# A nanobody against an RHS repeat protein

A phenylalanine lies among leucines and isoleucines where strands meet loops in an RHS repeat protein from Pseudomonadota. That protein, possibly represented here by a single domain, was the target for a nanobody of 124 residues. All structures and outcomes below were computed with a structural model, and none was verified by measurement.

Target: MDDKYSYDDYYLSYSGARLPLNMVNRLTAEDIHNRNTFFGVNRDEDGRIVLIHKRVYGAIELSHSYSYDAAGRLAGAEIIGADEDGRRLEFGSDGSIISDEEFEPDG

Starting nanobody: QVQLVESGGGLVQTGDSLRLSCAASGRTSSFLLIGWFRQAPGKERELVAAINLLADETYYADFAKGRFTISRDNAKNMLYLRMSSLKPEDTAVYYCAAHDNVNGEYDPSDFNYWGQGTQVTVSS

Folding the sequences together gives this model.
Amino acid sequence: MDDKYSYDDYYLSYSGARLPLNMVNRLTAEDIHNRNTFFGVNRDEDGRIVLIHKRVYGAIELSHSYSYDAAGRLAGAEIIGADEDGRRLEFGSDGSIISDEEFEPDG
Amino acid sequence: QVQLVESGGGLVQTGDSLRLSCAASGRTSSFLLIGWFRQAPGKERELVAAINLLADETYYADFAKGRFTISRDNAKNMLYLRMSSLKPEDTAVYYCAAHDNVNGEYDPSDFNYWGQGTQVTVSS
Repeated sequence: MDDKYSYDDYYLSYSGARLPLNMVNRLTAEDIHNRNTFFGVNRDEDGRIVLIHKRVYGAIELSHSYSYDAAGRLAGAEIIGADEDGRRLEFGSDGSIISDEEFEPDG
Repeated sequence: QVQLVESGGGLVQTGDSLRLSCAASGRTSSFLLIGWFRQAPGKERELVAAINLLADETYYADFAKGRFTISRDNAKNMLYLRMSSLKPEDTAVYYCAAHDNVNGEYDPSDFNYWGQGTQVTVSS
């Protein structure tokens, strides 16, 4: 039975505080069989991160979805935490937050 | 409009514990990272601990691991730093700080909201 999600890359952690998260300590698919916690990452055709899931005992405890403008700069993010509250963010070209709205993820 | 106000500093002895508080007010919903810095006399300001509000994770400087705990009370809009096993080298002014820029990291120059600081002095 297929997992609903398939990831391009797997990581143990991230470093720093910037968005998109700087993923570090790359894992193989074999590595995740022995772990309860890992990050799954999907990328667009240009290699930019579009999705990050923090997986904990099979659950998604954090979800980041990213969008980019025509110049390839981060333009937006949708963040869903473990409590399933969502934030929809829009960013200016200098990286400042220009919009931050709460939403309820589709249930 | 955004204000960060620290409290809880003071004179303590080696081995003591102390809890610092930071009251945040104004439009705080745009913060991406909030945390504590410290500055000892003659030294540069350095990160102590931070909460990455979008990744829902905490970060600690090496000197703080195992001794300091950062926590947050969202309902009260408060940030805390519990410091235990204090040493004379922990003597510093402690600052609450935040930033709201996606390109920011943990360097002090990345933070654009700062409290006035609270002095912690640890005697032998």

Positions run sequentially along each chain, without antibody numbering. Each mutant was compared with the parent, the best design up to that point. The starting nanobody had no reliable modelled placement on the target.

## L to R at position 32 and V to P at position 102

The predicted outcome of these mutations was a loss of binding. They added charge to CDR1 and stiffened CDR3, but neither parent nor mutant docked convincingly, so contacts offered no explanation.

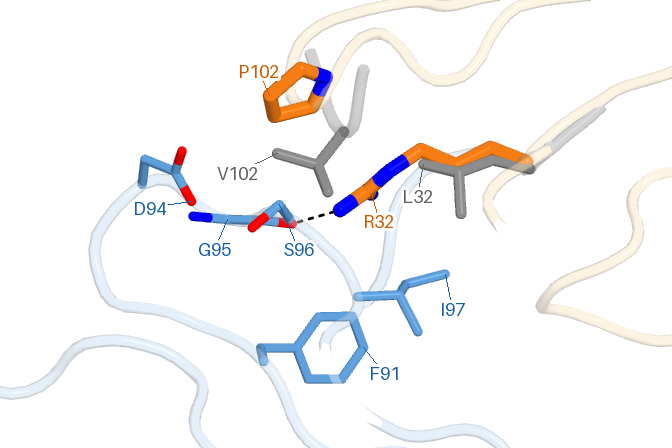
Positions 32 and 102 near target F91 and I97, with the old binder laid onto the new pose, old side chains gray, new ones orange and target residues blue. Only one of the repeated predictions is pictured each time, with dashes for its possible hydrogen bonds; the text goes by what most predictions agree on, which may be fewer bonds.

## G to V at position 104

With valine here, the binder was predicted to grip less well. Replacing glycine restricts the CDR3 backbone, but without a dependable pose the cause remained open.

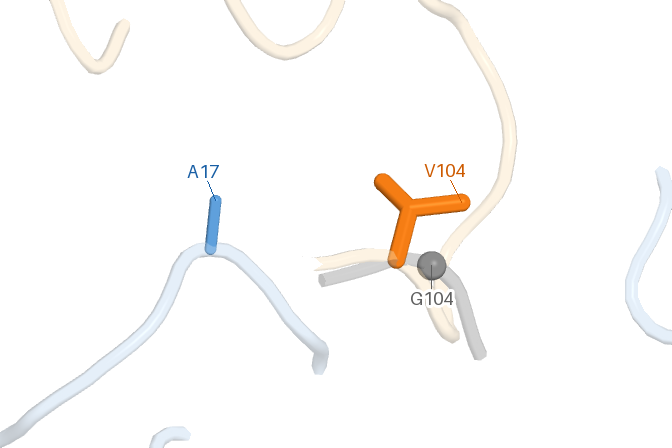
G to V at position 104, with target A17.

## Y to K at position 106

This mutant was expected to fall behind the parent. A flexible, charged chain replaced an aromatic ring in CDR3, and the placement stayed uncertain.

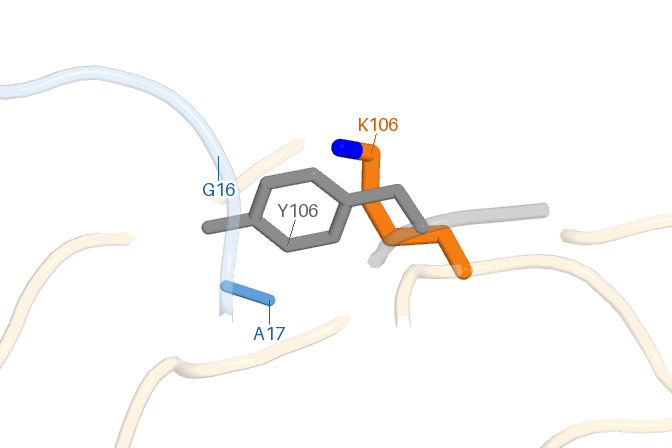
Y to K at position 106, with target G16 and A17.

## N to G at position 52 and Y to R at position 106

The model suggested that this pair weakened binding. CDR2 lost an amide and CDR3 gained a positive charge, again with no trustworthy contacts to interpret.

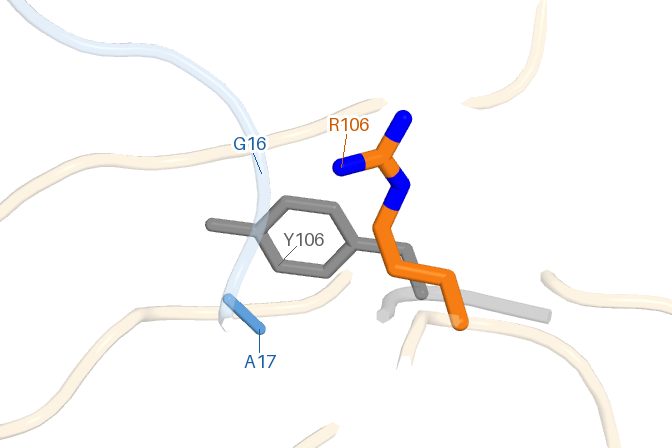
Y to R at position 106, with target G16 and A17.

## V to A at position 102

The alanine mutant was predicted to bind more strongly, and became the parent. A defined pose emerged, in which binder A102 packed against target F91 and formed backbone-to-backbone hydrogen bonds with target L19 and G95. A methyl group probably allowed the close approach such bonds require, where branched valine had not.

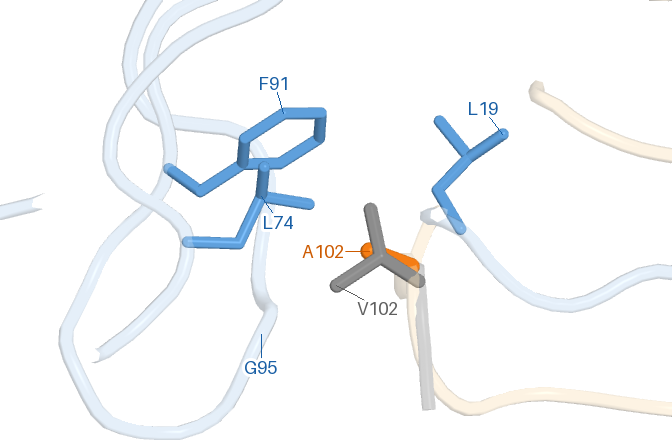
V to A at position 102, with target L19, L74, F91 and G95.

## A to L at position 102

The computed result was weaker binding. The pose that had held alanine against target F91 was no longer secure. Leucine, like valine, seemed too bulky for a spot where the backbones met.

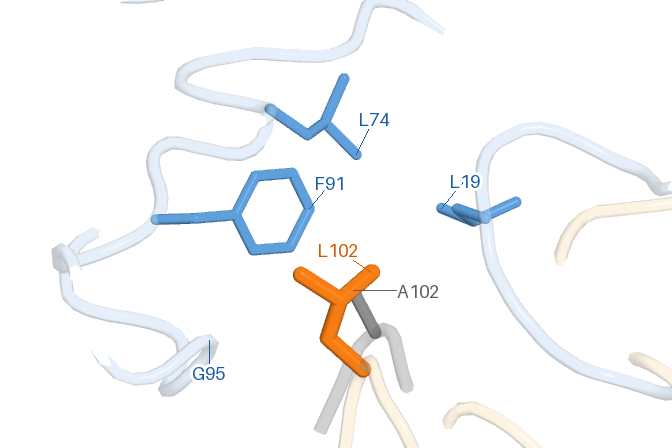
A to L at position 102, with target L19, L74, F91 and G95.

## E to S at position 105

With serine, the modelled grip was far poorer. Binder E105 had lain along target G16, A17 and R18 and hydrogen-bonded to the A17 backbone. Serine probably lacked the reach to do likewise, and no clear pose remained.

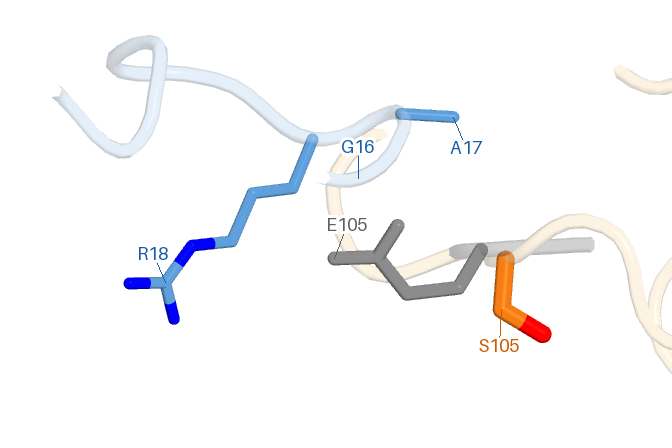
E to S at position 105, with target G16, A17 and R18.

## L to V at position 32

This mutant was expected to finish about level with the parent, which was retained. Binder L32 had rested on target I97, which the shorter valine only grazed. Binder L33 gained packing on target A17, perhaps offsetting the loss.

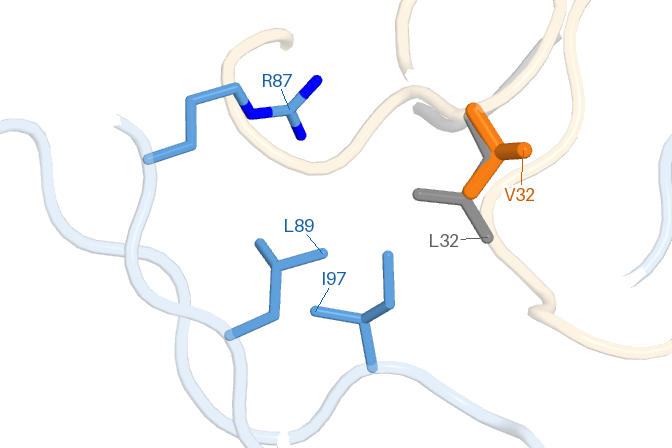
L to V at position 32, with target R87, L89 and I97.

## D to S at position 100 and A to N at position 102

Together these mutations were predicted to weaken binding. Binder position 100 lost its backbone hydrogen bond to target I97, and binder N101 lost its hold on target D94 and G95. Binder N102 packed against target R18, L19, F91 and G95, while binder E105 gained a salt bridge to R18. The new contacts apparently did not repay the losses, though neither mutation could be blamed alone.

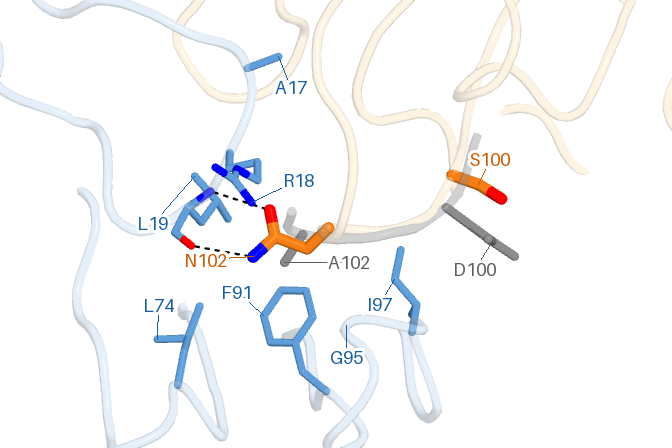
Serine at position 100 and asparagine at 102, with target R18, L19, F91, G95 and I97.

## D to N at position 100

The asparagine mutant was predicted to bind about as strongly, and was not kept. Both residues made the same backbone hydrogen bond with target I97, suggesting that the charge mattered little.

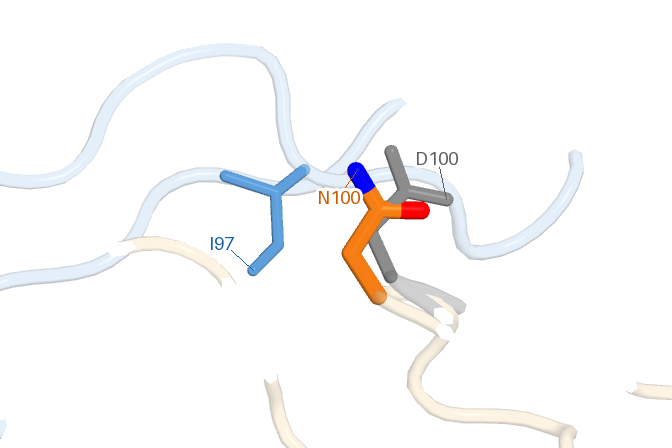
D to N at position 100, with target I97.

## L to F at position 32 and Y to H at position 106

The predicted outcome was a large loss of binding. Binder L32 had packed on target I97, and binder Y106 on target G16 and A17, but the mutant had no settled placement. A bulkier residue at 32 or a smaller, more polar ring at 106 could have been responsible.

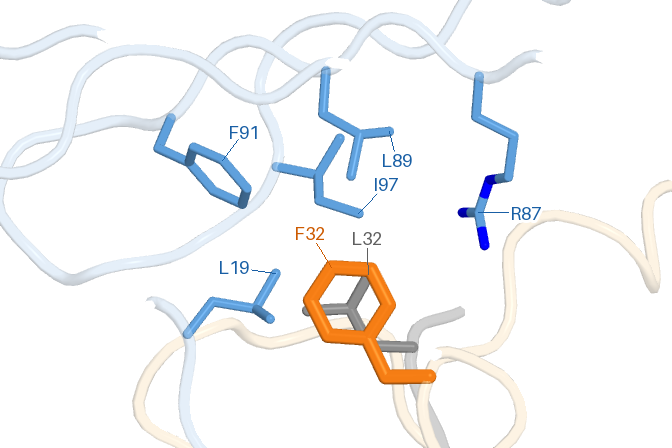
L to F at position 32, with target L19, R87, L89, F91 and I97.

## F to L at position 31 and N to S at position 103

With this pair, the computed grip was much worse. The backbone of binder F31 had hydrogen-bonded to target R87, and the side chain of binder N103 to the backbone of target D94. The pose became unreliable. Serine may have fallen short of D94, or leucine may have reshaped CDR1.

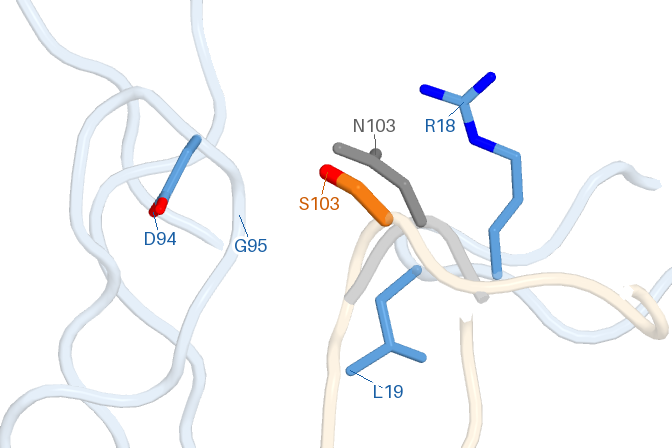
N to S at position 103, with target R18, L19, D94 and G95.

## L to W at position 54 and A to L at position 102

This mutant was expected to trail the parent by far. Binder L54 had sat against target L19, I79 and L89, and binder A102 against target F91. Leucine at 102 had already unsettled the pose alone, and the steeper fall here suggested that tryptophan added crowding.

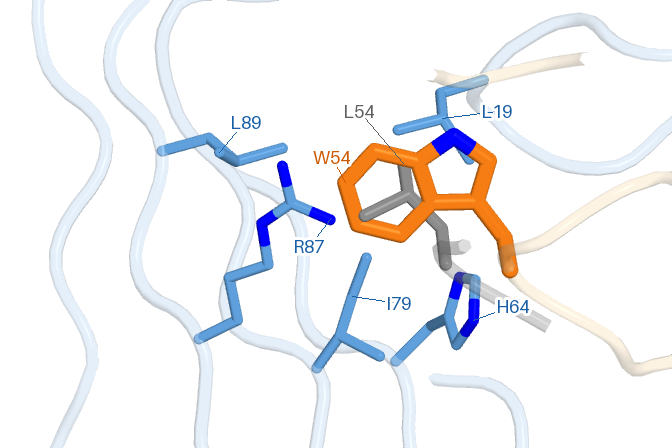
L to W at position 54, with target L19, H64, I79, R87 and L89.

## A to G at position 55 and N to D at position 101

The model indicated sharply weakened binding. Binder A55 had only brushed target Y14 and L62, whereas binder N101 had hydrogen-bonded to the backbone of target D94. The mutant lacked a credible pose. Aspartate cannot donate that bond and might be repelled by D94, although glycine could also have loosened CDR2.

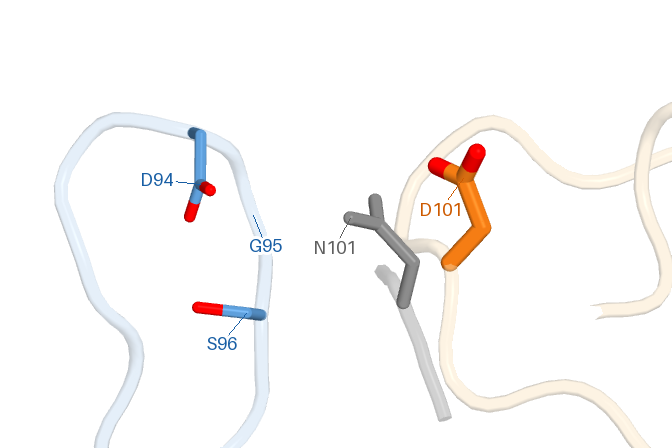
N to D at position 101 with target D94, G95 and S96, the mutant laid onto the earlier design's pose.

## N to K at position 52 and L to A at position 54

This mutant was predicted to bind far more strongly, and became the parent. Binder N52 had scarcely reached target G16 and A17, whereas lysine packed on target Y14 and A17 and hydrogen-bonded to the G16 backbone. Binder A54 gave up target I79 and L89 but kept its L19 contact and its backbone bond to H64. Binder L32 also gained packing on target L19. Longer reach at 52 and less bulk at 54 may have seated the loops better, but their shares were not separated.

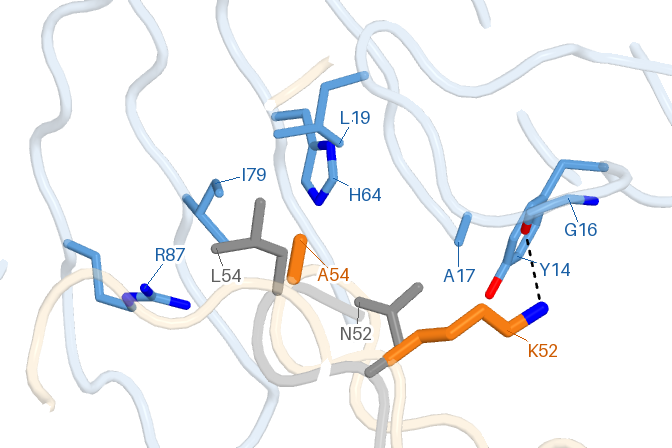
Lysine at position 52 and alanine at 54, with target Y14, G16, A17, L19 and H64.

## G to I at position 104

The computed outcome was a steep loss of binding. Isoleucine, like glycine, made only glancing contact with target A17 and R18, while neighbouring binder E105 lost its packing on target G16 and A17. Since valine had also fared badly, a branched residue here probably distorted the loop.

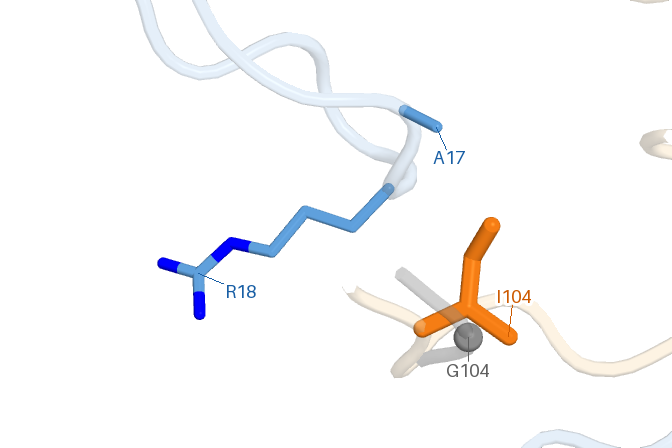
G to I at position 104, with target A17 and R18.

## A to V at position 55

With valine, the binder was predicted to grip better, and this mutant became the parent. Alanine had packed on target Y14 alone, while valine also reached target L21 and L62, plausibly filling a hydrophobic patch. Elsewhere, binder R27 gained a salt bridge to target D100.

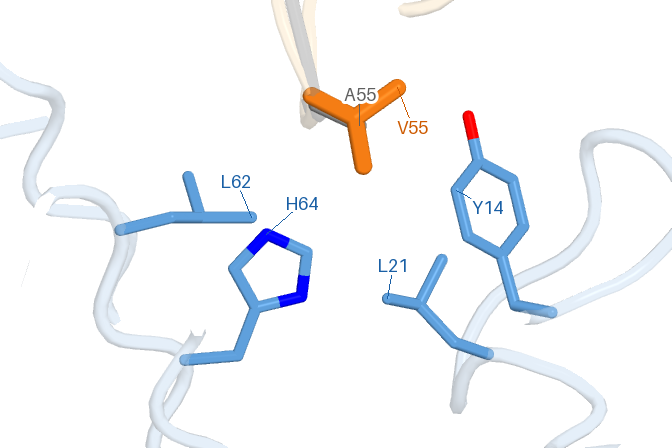
A to V at position 55, with target Y14, L21, L62 and H64.

## L to A at position 33

This mutant was expected to come out far behind the parent, and was not kept. Binder L33 had made only slight contact with target A17, and alanine made no lasting contact. Binder Y106 also lost its packing on target G16, hinting that the leucine had supported CDR3.

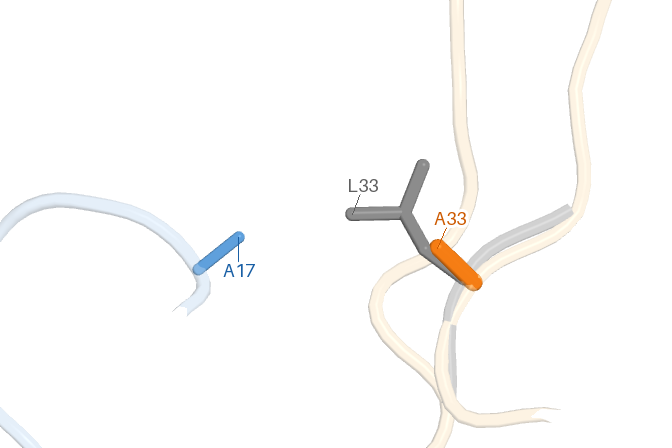
L to A at position 33, with target A17.

## What the predictions favor

The best design carried N to K at position 52, L to A at 54, A to V at 55 and V to A at 102. Its interface was modelled with confidence, and its predicted binding was far better than at the start.

Final nanobody: QVQLVESGGGLVQTGDSLRLSCAASGRTSSFLLIGWFRQAPGKERELVAAIKLAVDETYYADFAKGRFTISRDNAKNMLYLRMSSLKPEDTAVYYCAAHDNANGEYDPSDFNYWGQGTQVTVSS

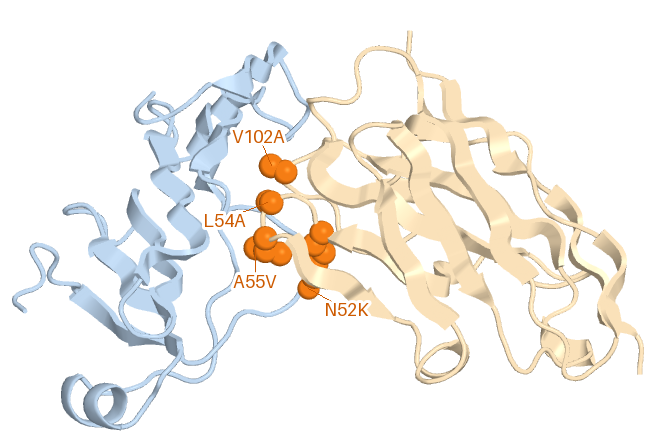
The final complex, with the target pale blue, the binder pale orange and side chains that differ from the start as orange spheres.

In CDR3, the predictions favored a small residue at position 102, where alanine met target F91 and bonded to the backbones of target L19 and G95. Binder N101 and N103 offered amides to the backbone of target D94. Binder E105 and Y106 covered target G16 and A17, with the glutamate also forming a salt bridge to target R18.

In CDR2, they favored long lysine at 52 together with small alanine at 54, and a compact hydrophobic side chain at 55 against target Y14, L21 and L62. Binder E57 added a salt bridge to target K54. In CDR1, the backbone of positions 29 to 31 bonded to target R87, and binder L32 packed on target L19 and F91.

The predictions argued against larger hydrophobic residues at binder position 102, branched residues in place of G104, lysine at 106, and shortening E105 or L33. Even binder residues that hardly touched the target, such as G104 and L33, appeared necessary to hold their neighbours against it.